# A helical minibinder against a MIP18 family-like protein

The target was a MIP18 family-like domain-containing protein from Sphingobacteriaceae.

Target sequence: MKIDLTKPEASDQLKAVQVLMLVMDPELGINIVDMGLIYDINLTDPSRIVVTMTLSSSYCPMGDSIVHGVEKTLQQQFPQRAIIIELVWDPIWTPDRISEEGKSLLERE

Starting binder: NRYREEAREMFEDYEREFRRSMRRYERWLRRARRRGDEYRDLLIFNLEIMMDIAREDYEDKLREYERIMREQ

Structure prediction before any mutation:
């Protein structure tokens, strides 16, 4: 995901990414950003944040916890914005979406 | 019957993953409480919320599983 530093919401977008890096996937044991679950974070409208994300499968046992964790944690940090989660299944998540940092974190256990 | 057997297998797999995930959350929570940086409280907030949601989901799924097992 790329952040356009020339936009007025760039500071908030960086903050949102940092916040989401605290949200952990309990099945893999790494944060959901490095896992590649976050496809987009849109803050163009100042009244809301729209997060486009996926899960490792449609049958993810901890999926509800992850989605609600994203929503609640962002809401805590942006109390003046409505948090909207768009859960998508296309493109499909695969382990290839795990970042280099995510691969390093998996090795640390 | 076959439906109940499939439901049992699915619930047991889910329960195993739930318990493993809760042990991970608890370990991360203990580590978070020892942090001295500015992200400590936000991380604790996130972990506690995720654990609460996971417990609520587990209770809902357990209730549904028990309903299925009581039916013929």
């Amino acid at each position: 995901m790329k952040i356009d530093l020339t936009k007025p919401e760039a500071s908030d977008q960086l903050k949102a990414v940092q916040v989401l890096m605290l949200v952990m996937d309990p099945e893999l044991g790494i944060n959901i950003v490095d896992m590649g679950l976050i496809y987009d974070i849109n803050l163009t409208d100042p009244s809301r944040i729209v997060v486009t994300m996926t899960l490792s499968s449609s049958y993810c046992p901890m999926g509800d916890s992850i989605v609600h964790g994203v929503e609640k944690t962002l809401q805590q940090q942006f109390p003046q914005r409505a948090i909207i989660i768009e859960l998508v299944w296309d493109p499909i998540w695969t382990p290839d979406r795990i970042s280099e940092e995510g691969k390093s974190l998996l090795e640390r256990e | 019957n076959r439906y109940r057997e499939e439901a049992r297998e699915m619930f047991e797999d889910y329960e195993r993953e739930f318990r493993r995930s809760m042990r991970r959350y608890e370990r991360w929570l203990r580590r978070a409480r020892r942090r001295g940086d500015e992200y400590r409280d936000l991380l604790i907030f996130n972990l506690e919320i995720m654990m609460d949601i996971a417990r609520e989901d587990y209770e809902d799924k357990l209730r549904e599983y028990e309903r299925i097992m009581r039916e013929q």

All structures and binding effects here are model predictions, and experiments might show something different.

## The target's helical face

The starting design served as the reference. The first swap, Ile49Phe in binder helix 2, replaced a side chain resting on target Lys72. The variant ranked lower. The ring reached target His68 and Gly69 as well, but binder Asn46 lost target Val23, so the added bulk may have disturbed nearby packing.

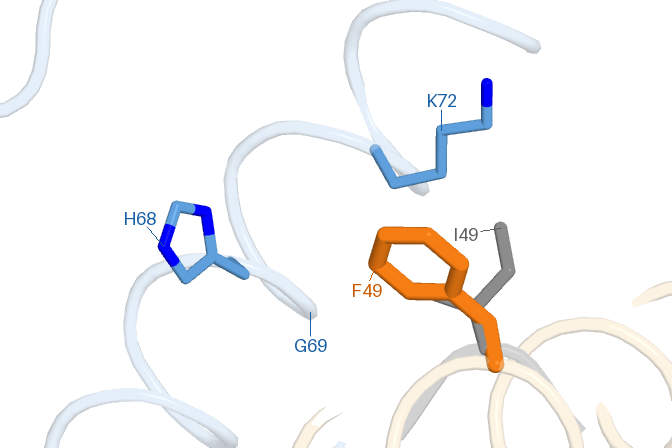
Ile49Phe beside target His68, Gly69 and Lys72, with the old side chain gray, the new one orange and target residues blue. Here and below, any dashes link polar atoms that lie close in one sampled model; the text goes by what most predictions agree on, which may be fewer bonds.

Phe18Tyr and Phe45Tyr added hydroxyls to a helix 1 ring that grazed target Met62 and a helix 2 ring lying against target Gln76. Computed binding went down. Both tyrosines packed against those same partners without new hydrogen bonds, perhaps giving up water for no return.

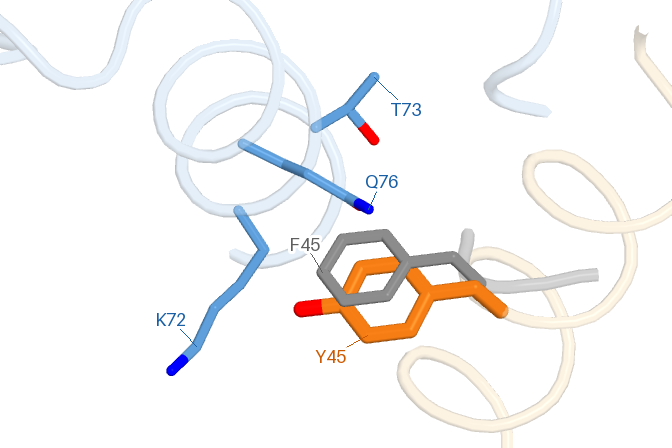
Phe45Tyr with target Lys72, Thr73 and Gln76.

Phe45Ser removed the ring beside target Gln76, while Met50His replaced a helix 2 side chain touching target Val23 and Ile66. This variant was expected to be a much weaker binder. It could not be placed reliably on the target, possibly because two hydrophobic contacts turned polar at once.

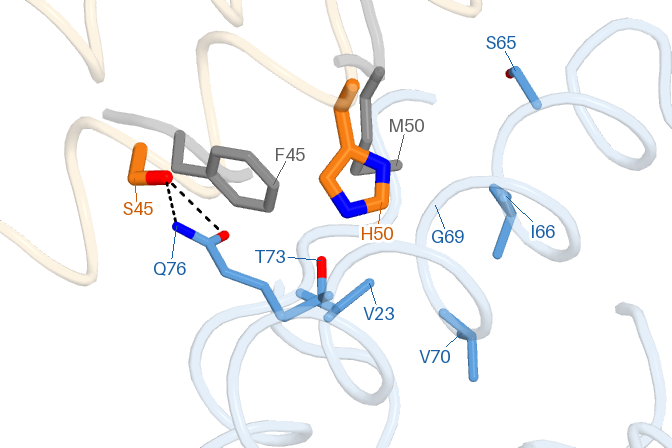
Met50His and Phe45Ser with target Val23, Ile66 and Gln76.

## Around target Met62 and Ser65

Glu17Asn shortened a helix 1 residue lying on target Pro61, and Ala54Phe enlarged a helix 2 residue that only brushed target Met62 and Ser65. The pair ranked lower. Asn17 found no lasting partner, while Phe54 packed against target Pro26, Met62 and Ser65. Binder Ser21 lost target Met62, suggesting crowding, though either swap could have been responsible.

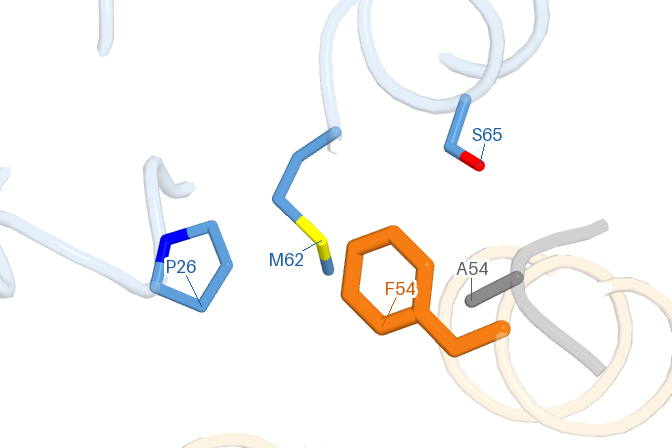
Ala54Phe with target Pro26, Met62 and Ser65.

Met50Leu put a branched side chain at the contact with target Val23 and Ile66, and Ala54Gln lengthened the residue near target Met62 and Ser65. Computed binding fell sharply. No dependable binding arrangement emerged, so contacts could not explain the loss.

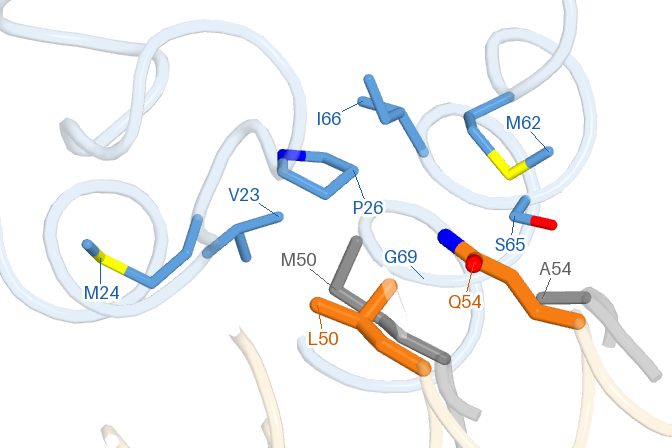
Met50Leu and Ala54Gln with target Val23, Met62, Ser65 and Ile66.

## The contact stripe of binder helix 2

Asn46Ser trimmed a residue that touched target Val23 and hydrogen-bonded to target Thr73. The variant ranked higher and became the reference. Serine kept the bond and packed against Thr73, while binder Met50 gained target Gly69. The smaller side chain may have let the helices settle closer.

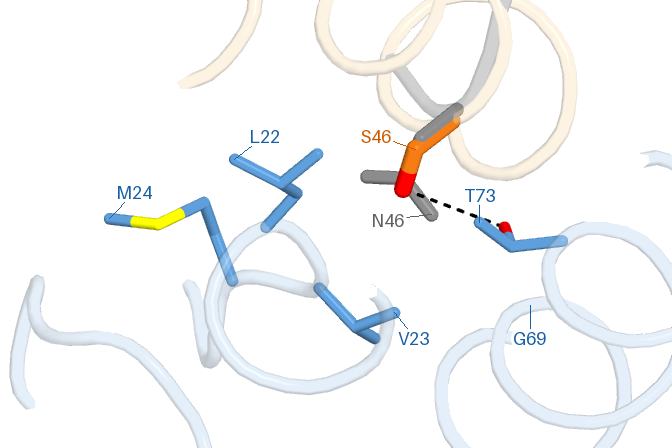
Asn46Ser with target Leu22, Val23 and Thr73.

Met50His was then tried alone, replacing the methionine against target Val23, Ile66 and Gly69. A weaker binder was predicted. Histidine kept those neighbours and bonded to the backbone of target Ile66, but binder Leu42 and Ser46 lost target Thr73. A rigid, polar ring probably fitted this largely nonpolar patch less well.

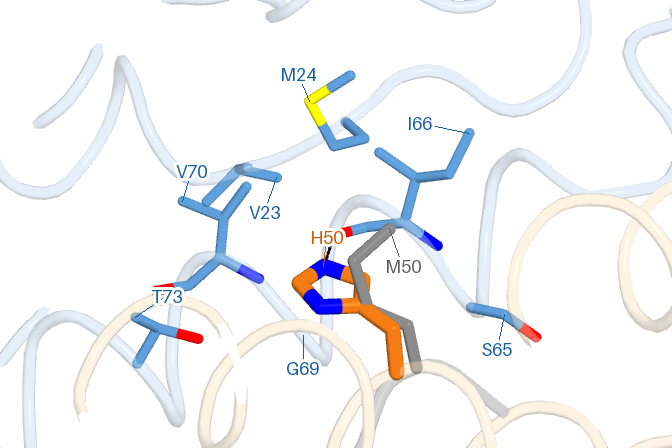
Met50His with target Val23, Ile66, Gly69 and Thr73.

Ala54Gly removed the methyl group near target Met62 and Ser65, and Asp57Asn neutralized a negative charge close to target Asp64. Computed binding went up, and both swaps entered the reference. Asn57 hydrogen-bonded to target Asp64, the Gly54 backbone bonded to target Ser65, and binder Tyr25 gained target Met24 and Met62, although binder Ser46 lost target Thr73. Relief of charge repulsion and a closer approach were both plausible causes.

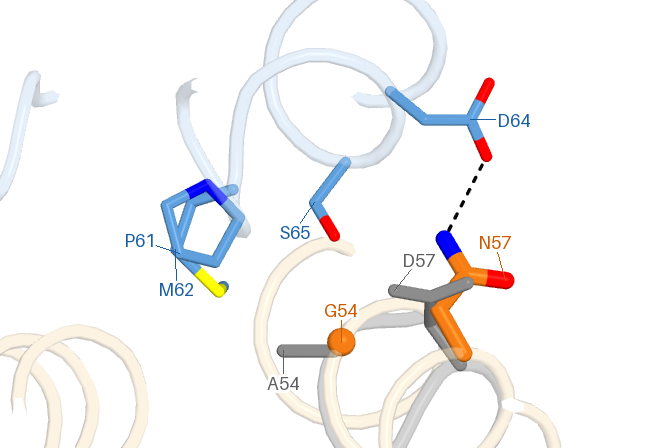
Asp57Asn and Ala54Gly with target Met62, Asp64 and Ser65.

## The target's loops and neighbouring helices

Tyr14Met and Ser21Met changed two helix 1 residues, the first lying on target Pro61 and the second on target Pro26 and Met62. The variant ranked far lower. Met21 added target Glu27, but Met14 made no stable contact and binder Glu17 also left Pro61. Aromatic rings often pack well against proline, so losing one may have loosened this end.

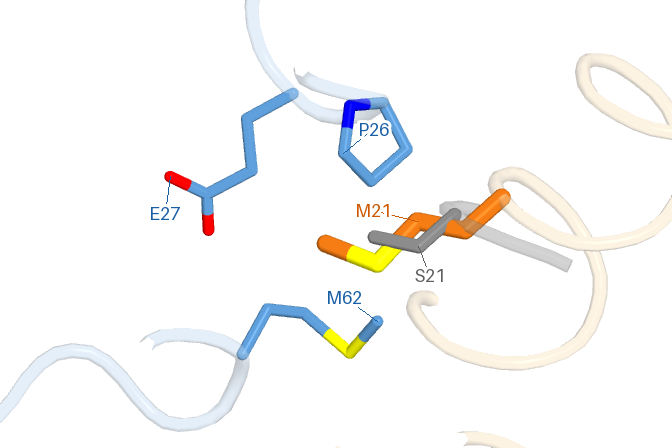
Ser21Met with target Pro26, Glu27 and Met62.

Trp28Ile replaced a helix 1 ring spread over target Met24, Asp25, Pro26 and Gly29, while Gly54Ser altered the residue whose backbone bonded to target Ser65. Computed binding hardly moved, and neither swap was kept. Ile28 touched only target Met24, whereas Ser54 bonded to target Ser65 and packed against Met62. Gains and losses may have cancelled.

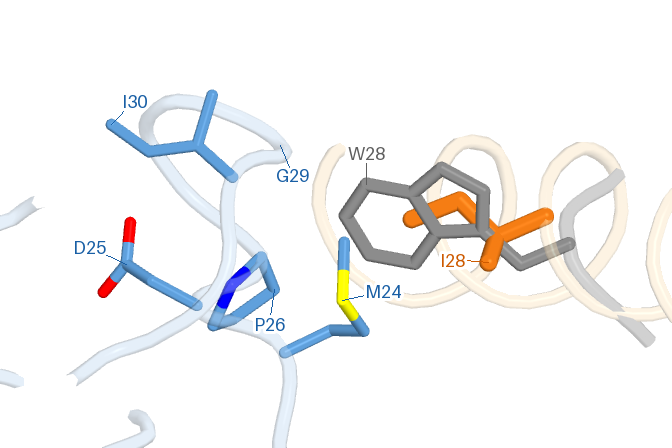
Trp28Ile with target Met24, Asp25, Pro26 and Gly29.

Arg24Lys changed a helix 1 residue that bonded to the backbone of target Pro26 and Glu27 and formed a salt bridge with target Glu109. Gly54Tyr accompanied it, beside target Ser65. The result was expected to be a much weaker binder. Lysine kept the backbone bonds but not the salt bridge. Tyr54 pressed against target Pro26, Met62 and Ser65, and binder Ser21 lost target Met62, as it had with Phe54, again suggesting crowding.

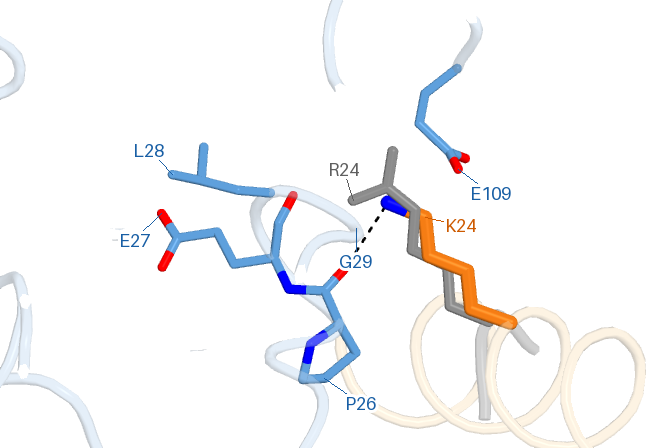
Arg24Lys with target Pro26, Glu27 and Glu109.

Tyr14Ala removed the ring on target Pro61, and Tyr39Trp enlarged a helix 2 residue that touched target Leu22 and hydrogen-bonded to target Gln18. This combination ranked lower. Trp39 added target Val19 but lacked the hydrogen bond. Ala14 and binder Glu17 both lost hold of target Pro61, consistent with a role for the ring at 14.

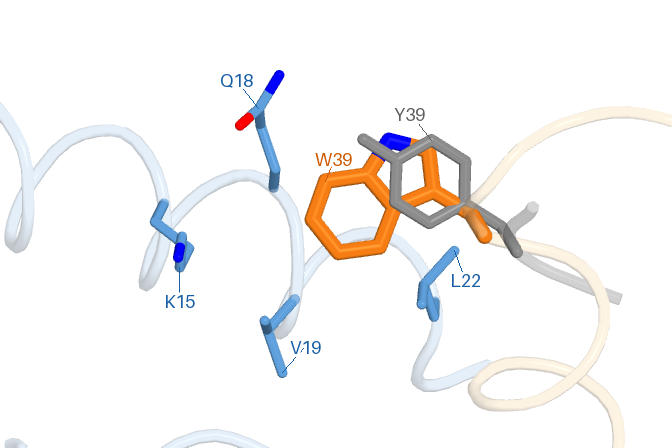
Tyr39Trp with target Gln18, Val19 and Leu22.

Arg24Glu reversed the charge paired with target Glu109, and Met50Ile shortened the side chain against target Val23, Ser65, Ile66 and Gly69. The variant was expected to be a stronger binder and became the reference. Glu24 merely skimmed target Pro26, Ile50 packed against target Ser65 and Ile66, and binder Met22 reached target Met62, while the Gly54 backbone bond disappeared. The contacts did not readily explain the gain, but the arginine's bonds appeared dispensable.

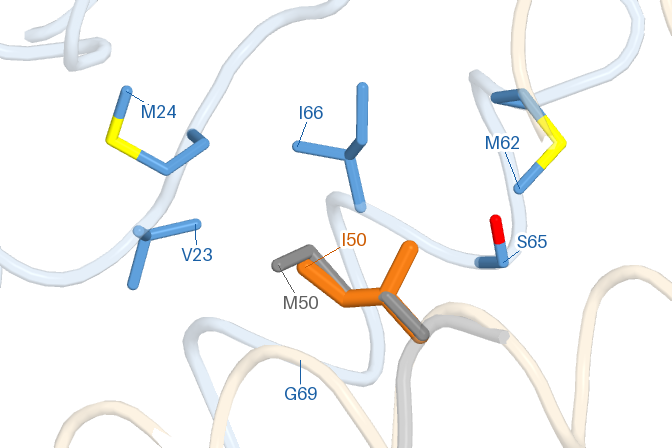
Met50Ile with target Val23, Ser65, Ile66 and Gly69.

## Target Leu22, Pro61 and the surface between

Tyr39Phe removed a hydroxyl from the residue on target Leu22, and Ile50Phe placed a ring where isoleucine met target Ser65 and Ile66. Computed binding dropped steeply. The complex had no trustworthy arrangement. Excess bulk at 50 was a plausible cause, though it was not isolated.

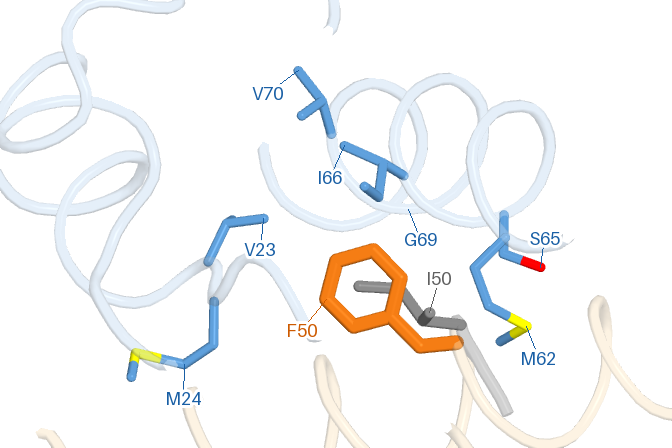
Ile50Phe with target Val23, Ser65 and Ile66.

Tyr39Asn, on its own, replaced the ring against target Leu22 with a small amide. It ranked about level with the reference and was not adopted. Asparagine still touched Leu22, suggesting that this position needed no ring and pointing to Phe50 in the preceding loss.

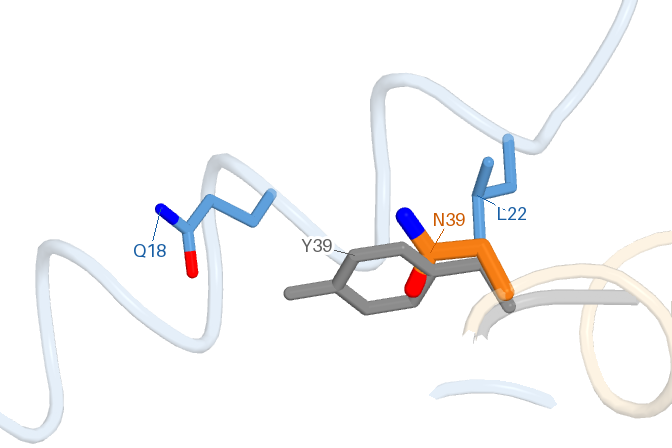
Tyr39Asn with target Gln18 and Leu22.

Tyr14Trp enlarged the ring on target Pro61, while Glu24Ile made the residue at the edge of target Pro26 hydrophobic. Computed binding was essentially unchanged, so the reference stayed. Trp14 held target Pro61, and Ile24 packed against target Pro26 as binder Trp28 lost that contact. Either ring seemed adequate at 14.

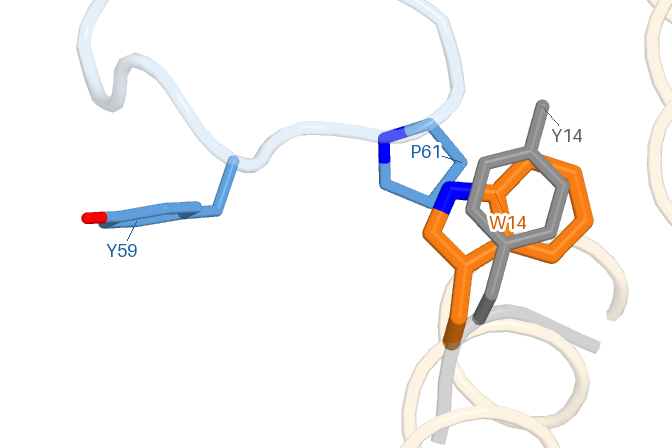
Tyr14Trp with target Tyr59 and Pro61.

Leu43Ala shortened a helix 2 residue on target Leu22, and Ser46Asn restored asparagine where serine now bonded to the Leu22 backbone. The variant was expected to bind about as well as the reference and was not kept. Ala43 scarcely reached Leu22, while Asn46 touched target Val23 and bonded to target Thr73. Serine's earlier advantage may have depended on its neighbours.

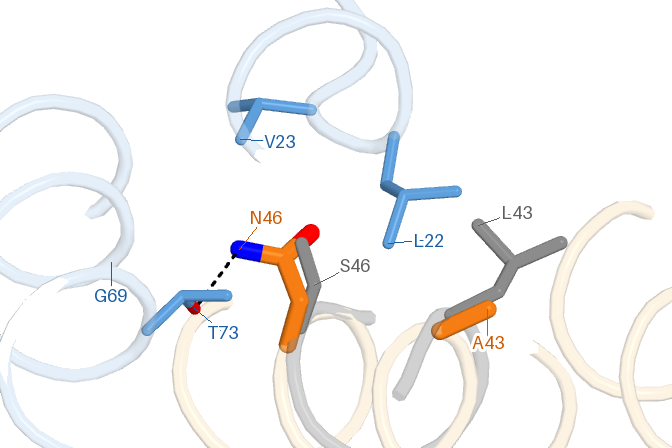
Ser46Asn and Leu43Ala with target Leu22, Val23 and Thr73.

## The whole interface

The best design carried Arg24Glu, Asn46Ser, Met50Ile, Ala54Gly and Asp57Asn. It ranked far higher than the start, and its interface was predicted with confidence.

Final binder: NRYREEAREMFEDYEREFRRSMREYERWLRRARRRGDEYRDLLIFSLEIIMDIGRENYEDKLREYERIMREQ

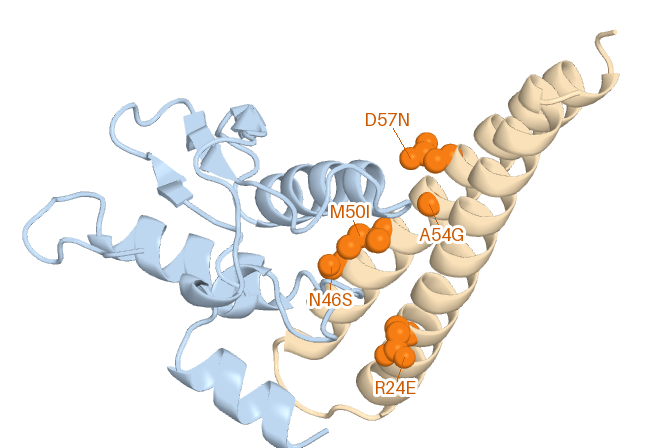
The final complex, with the target pale blue, the binder pale orange and side chains that differ from the start as orange spheres.

The predictions favored a close fit along binder helix 2: isoleucine at 50 against target Ser65 and Ile66, glycine or perhaps serine at 54, and a neutral amide at 57 facing target Asp64. Most of these preferences were inferred from paired swaps. Single swaps supported serine at 46, at least in the starting context, and isoleucine over phenylalanine at 49. Binder Leu42 and Phe45 extended the packing toward target Leu22, Thr73 and Gln76.

On binder helix 1, the predictions favored an aromatic ring at 14 over target Pro61. Binder Phe18, Ser21, Met22 and Tyr25 surrounded target Met62, and binder Trp28 covered the target loop around Pro26, though its replacement was tolerated in one pairing. Binder position 24 needed no positive charge, and position 39 needed no ring.

The features to avoid, by these predictions, were rings at binder positions 49 and 50, large side chains at 54, loss of the ring at 14 and probably a negative charge beside target Asp64. Additional contacts often came with a lower rank when neighbouring residues lost theirs.